Client: What is the target, and where does the binder sit?

Consultant: It is a DinB family protein from a Saprospiraceae bacterium. The site spans several helices, with neighbouring loops and strands.

Client: The target sequence is: MEKEIRRPLQHETAAYYTLYIDQVEGSNYMRTLKSNLKSTVEFLQQLSDEEWNSRYAPEKWSIKEVVLHMVDSERIFAYRALRIARNDITPLAGFDQDAYVPHSNASDRSGASLIDEYQMVRHATLAMFQNFTDEMMTRMGTASDNPFSTLALAFIIAGHENHHISILKDRYLAKS

The starting minibinder is: MTEEELIQKFIASAADVAELYRQEPEGSPIAQRIVANLERWLASLVRHLAAARARREAGLPPGDPDDLLGALEDR

Consultant: Every structure and binding change here is a model's prediction, not an observation. Swaps name binder residues; the partners they contact are the target's.

Client: In the first trial, do Trp41→Ile and Asp74→Trp tighten or loosen the modelled complex?

Consultant: They loosen it. Trp41, in helix 2, rested on Tyr16, while Asp74, in the tail, bonded to Tyr17 and paired with Arg80. The variant cannot be placed reliably, so its contacts are uncertain and neither swap can be singled out.

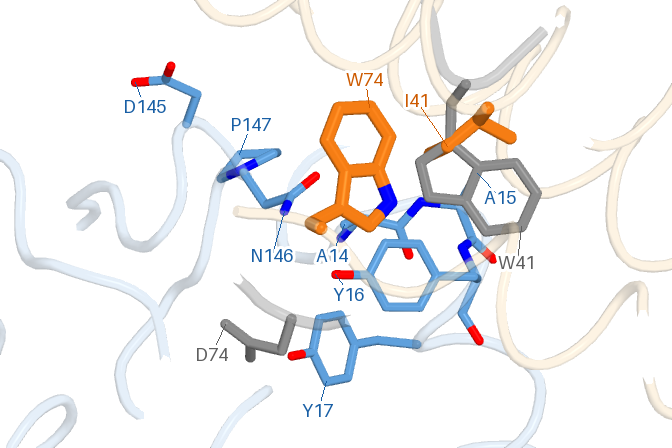
Trp41→Ile and Asp74→Trp overlaid on the earlier pose near Tyr16 and Tyr17, with old side chains gray, new ones orange and target residues blue. The close-ups each come from a single predicted structure, whose polar contacts are dashed; the text counts only contacts that most of the models share.

Client: Is Leu20→Tyr neutral for binding?

Consultant: No, it is predicted to help. In helix 1, leucine lay against Gln10 and His11. Tyrosine keeps the His11 packing and adds a hydrogen bond to it, while binder Val17 settles against both residues. A polar ring seems to suit this polar patch. This becomes the current lead.

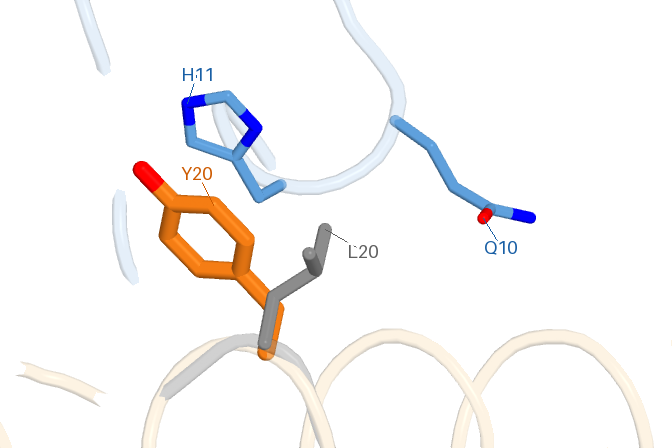
Leu20→Tyr beside target Gln10 and His11.

Client: Does a variant with Phe10→Leu and Ile34→Pro gain or lose affinity?

Consultant: It loses a great deal of predicted affinity, and its pose is uncertain. Phe10 covered Ala15, Tyr16 and Leu19; Ile34 met Thr142 and Pro147. Proline may disrupt helix 2, though this trial cannot separate the swaps.

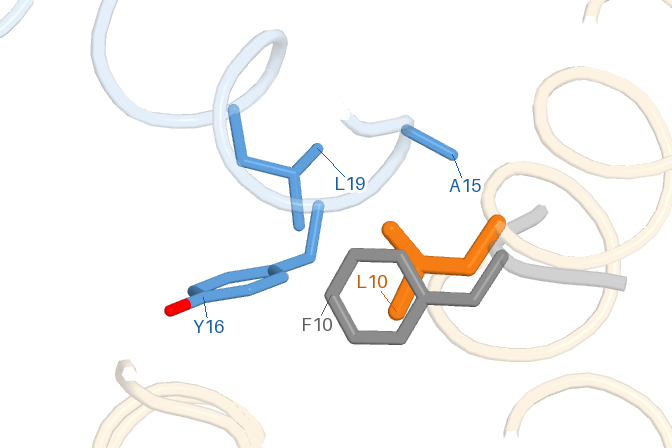
Phe10→Leu with target Ala15, Tyr16 and Leu19.

Client: Does Val17→Ser tighten the complex?

Consultant: It loosens it in the model. Valine packed against Gln10 and His11, whereas serine holds no lasting contact, and binder Tyr20 loses its hydrogen bond. Nonpolar bulk probably supports this stretch of helix 1.

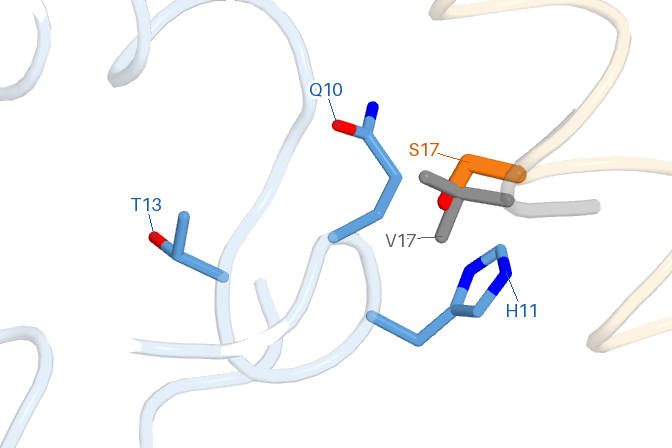
Val17→Ser near target Gln10 and His11.

Client: Is Arg33→His a neutral change?

Consultant: No, it is predicted to hurt. Arginine formed a salt bridge from helix 2 to Asp145. Histidine, shorter and mostly uncharged, only grazes it, suggesting that reach and charge matter.

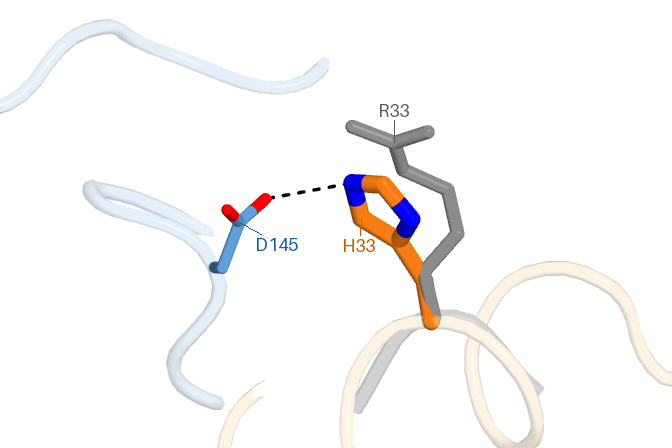
Arg33→His opposite target Asp145.

Client: What happens to affinity with Phe10→Leu and Asn37→Gln?

Consultant: Predicted affinity is roughly conserved. Leucine retains only Leu19, and glutamine stays against Asp145 without asparagine's hydrogen bonds to that backbone and Asn146. New helix 3 contacts with Tyr16 may compensate. The current lead stands, and proline looks the likelier cause of the earlier large loss.

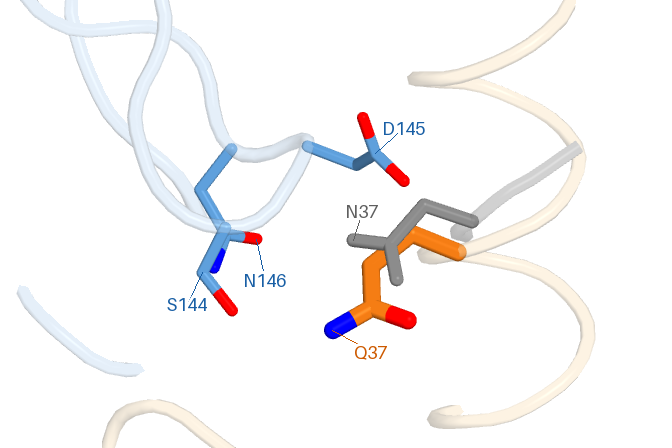
Asn37→Gln beside target Asp145 and Asn146.

Client: Does Glu73→Asp tighten or loosen things?

Consultant: Neither; modelled binding is about the same. The shorter tail residue gives up packing on Tyr16 and hydrogen bonds to the target's Tyr20 and Gln97. Contacts gained elsewhere may offset that. The swap is not kept.

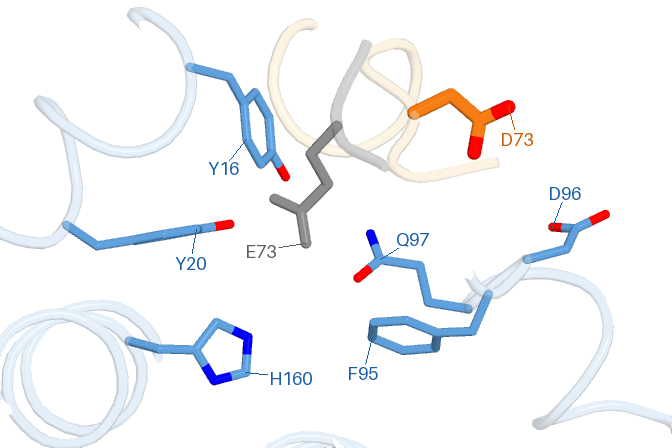
Glu73→Asp near target Tyr16, Tyr20 and Gln97.

Client: Is Asp64→Ser neutral?

Consultant: No, the prediction is detrimental. Just before helix 3, aspartate paired with Arg171. Uncharged serine finds no stable partner, so the lost salt bridge is the likely cost.

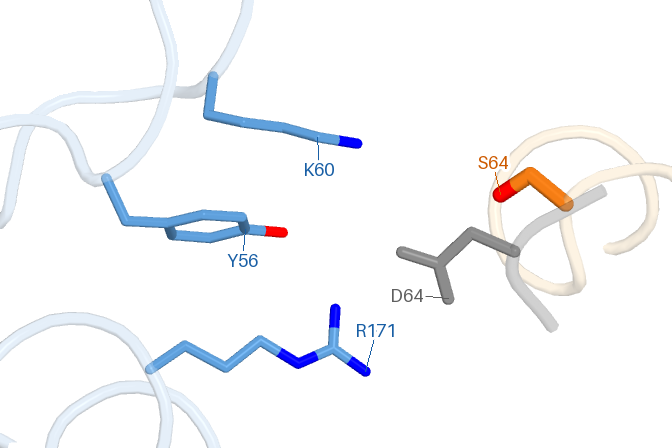
Asp64→Ser with target Tyr56, Lys60 and Arg171.

Client: Does Gly70→Arg gain or lose affinity?

Consultant: It gains predicted affinity. Glycine in helix 3 scarcely reached Gln97 and Asp98. Arginine lies against Trp61 and forms a salt bridge with Asp98, apparently using both its length and its charge. It joins the current lead.

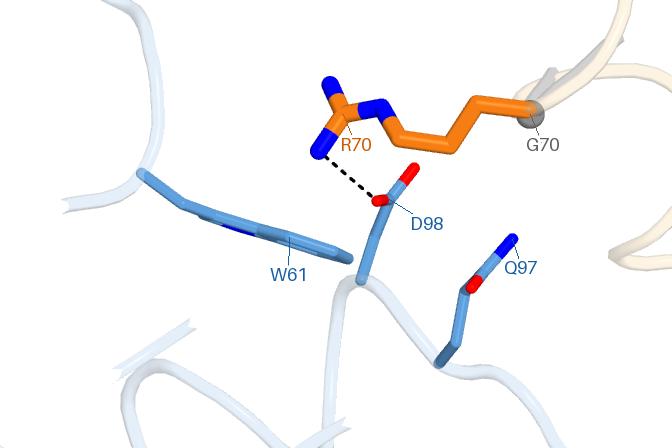
Gly70→Arg beside target Trp61 and Asp98.

Client: How do Asp66→Lys and Glu73→Arg affect the complex?

Consultant: They tighten it in the model, and the pose shifts. Arg73 trades glutamate's hydrogen bonds for a salt bridge to Asp98, still packing on Tyr16 and Gln97. Lys66 replaces a salt bridge to Arg171 with a nearby like charge. Arg73 looks the more favorable, but neither is isolated. Both carry forward.

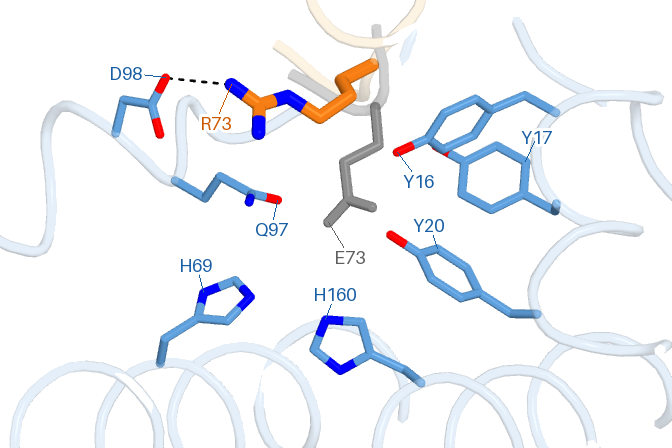
Glu73→Arg among target Tyr16, Gln97 and Asp98.

Client: Are Pro29→Ile and Leu69→Asn neutral together?

Consultant: No, they are predicted to be very damaging. Pro29 only brushed Ile89, while Leu69 in helix 3 packed against Tyr16 and Leu19. Neither replacement keeps a contact. Putting a polar group at that hydrophobic patch is a plausible cause, though altering helix 2 could contribute.

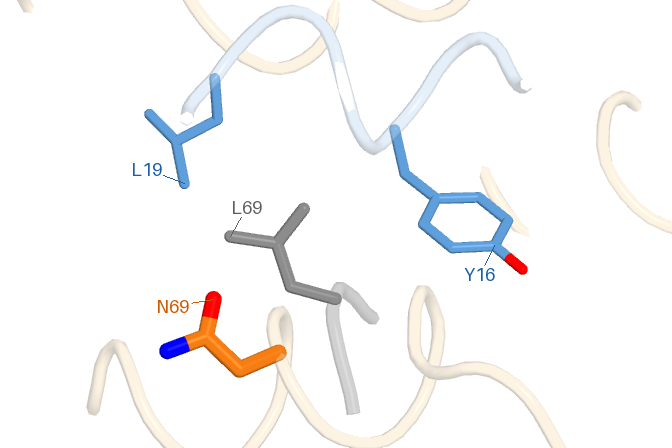
Leu69→Asn facing target Tyr16 and Leu19.

Client: Do Lys66→Glu and Asp74→Pro gain or lose affinity?

Consultant: They gain it in the prediction, with another pose shift. Glu66 removes the like charge near Arg171, hydrogen-bonds to His163 and packs on Ile167. Pro74 exchanges aspartate's polar links, including the Arg80 salt bridge, for packing on Tyr16 and Tyr17. Either could help, and both enter the current lead.

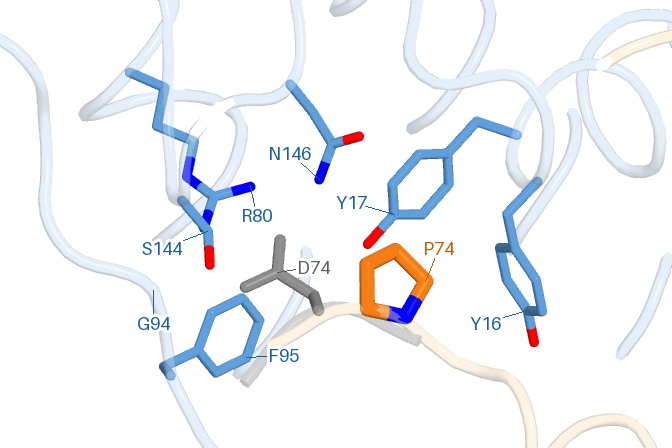
Asp74→Pro near target Tyr16, Tyr17 and Arg80.

Client: Do Phe10→Lys, Arg33→Pro, Asp64→Ser and Glu66→Asp tighten or loosen the complex?

Consultant: They loosen the modelled complex greatly. Lys10 replaces packing on Tyr16 and Leu19 with hydrogen bonds. Pro33 loses the Asp145 salt bridge, Ser64 loses Tyr56, Lys60 and Arg171, and Asp66 loses His163 and Ile167. The blame cannot be divided, although Asp64→Ser was also unfavorable alone.

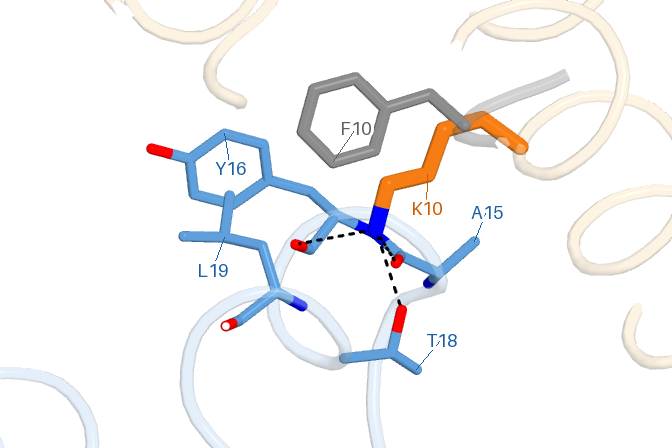
Phe10→Lys with target Ala15, Tyr16, Thr18 and Leu19.

Client: Is pairing Trp41→Met with Arg73→Val neutral?

Consultant: No, it is predicted to be detrimental. Methionine preserves tryptophan's contacts with Ala15 and Tyr16. Valine keeps Tyr16 but loses Gln97 and the Asp98 salt bridge, making it the likelier, though unproven, cause.

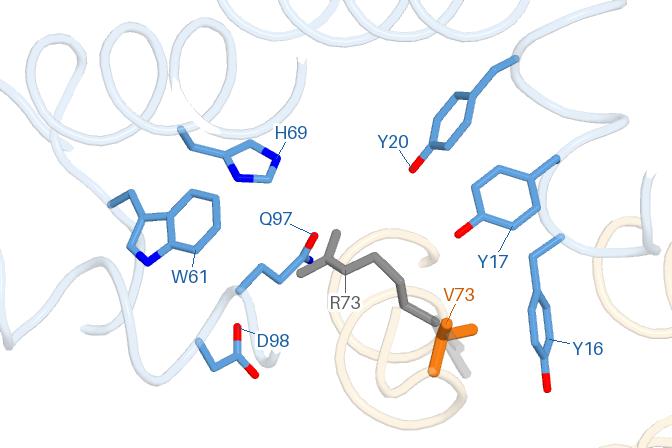
Arg73→Val near target Tyr16, Gln97 and Asp98.

Client: How does affinity respond to Tyr20→Phe, Arg40→Met, Asp67→Glu and Leu69→Val?

Consultant: Predicted affinity falls. Phe20 cannot make tyrosine's hydrogen bond to His11. Glu67 still pairs with Lys60 but approaches the like-charged Glu59. Val69 keeps leucine's partners, and position 40 makes no lasting contact either way. The missing hydroxyl and the repulsion are both candidates.

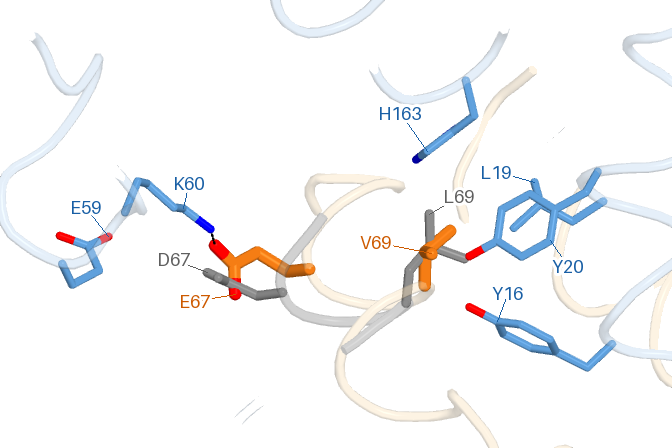
Leu69→Val and Asp67→Glu with target Tyr16, Leu19, Glu59 and Lys60.

Client: Does Leu69→Ile tighten or loosen the complex?

Consultant: Neither; the prediction hardly moves. Isoleucine keeps the packing on Tyr16 and Leu19 and the backbone hydrogen bond to Tyr16, so a similar hydrophobe seems to serve. Leucine stays.

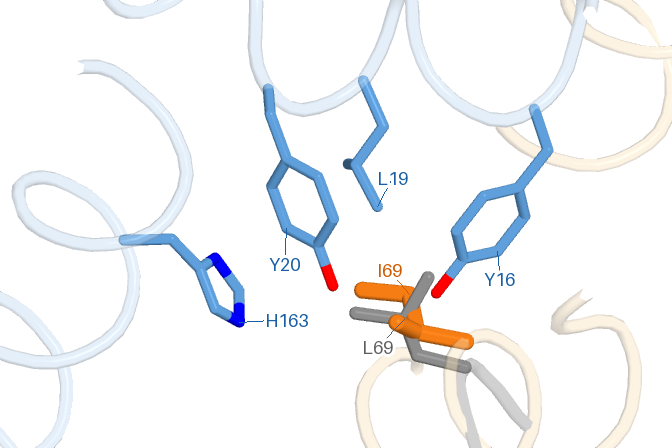
Leu69→Ile against target Tyr16 and Leu19.

Client: Are Phe10→Trp, Ser13→Ile, Leu42→Val and Pro65→Phe neutral as a set?

Consultant: No, they are predicted to be beneficial, and all are kept. Trp10 retains the packing on Tyr16 and Leu19 and adds hydrogen bonding to the Ala15 and Tyr16 backbone. Ile13 trades a hydrogen bond to Gln10 for packing on Gln10, Ala15 and Thr18. Positions 42 and 65 have no lasting target contact before or after. The helix 1 pair offers the clearest explanation, without being isolated.

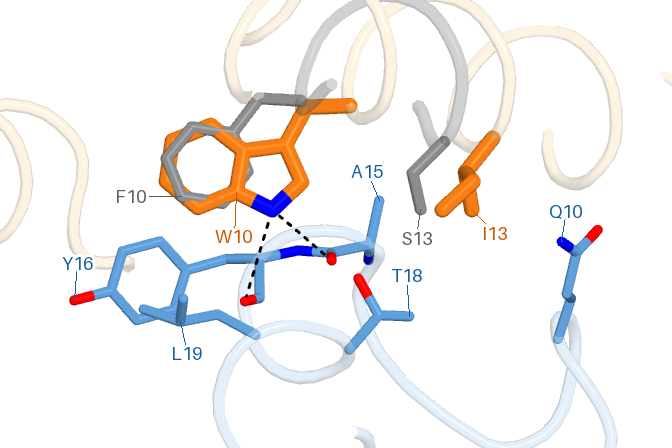
Phe10→Trp and Ser13→Ile with target Gln10, Ala15, Tyr16, Thr18 and Leu19.

Client: Which design is best overall?

Consultant: That one, with a confidently modelled interface and far better predicted binding than the start. Its sequence is: MTEEELIQKWIAIAADVAEYYRQEPEGSPIAQRIVANLERWVASLVRHLAAARARREAGLPPGDFEDLLRALRPR

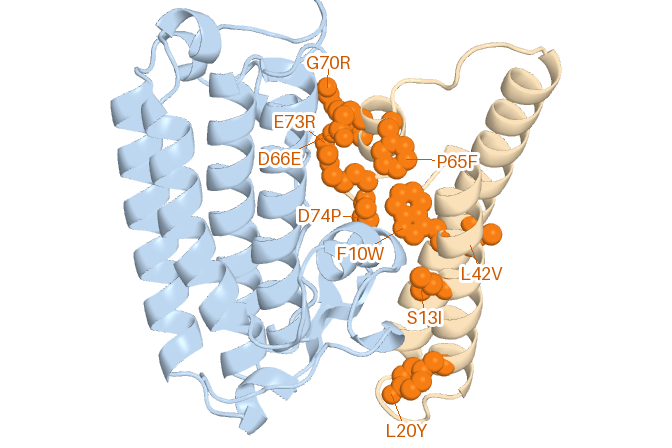
The final complex, with the target pale blue, the binder pale orange and side chains that differ from the start as orange spheres.

Client: So what does this target want from a binder?

Consultant: The predictions favor hydrophobic cover over the target's Ala15, Tyr16 and Leu19, supplied by binder Trp10, Ile13, Trp41, leucine or isoleucine at 69, and Pro74. Binder Val17 and Tyr20 suit the patch around the target's His11.

Around that core, they favor matched charges: binder Arg33 for Asp145, Arg70 and Arg73 for Asp98, and Asp64 for Lys60 and Arg171, with binder Glu66 reaching His163. They disfavor serine at 17 or 64 and histidine at 33. Proline within helix 2 and asparagine at 69 also look worth avoiding, though that evidence, like the support for several retained residues, comes only from combined swaps.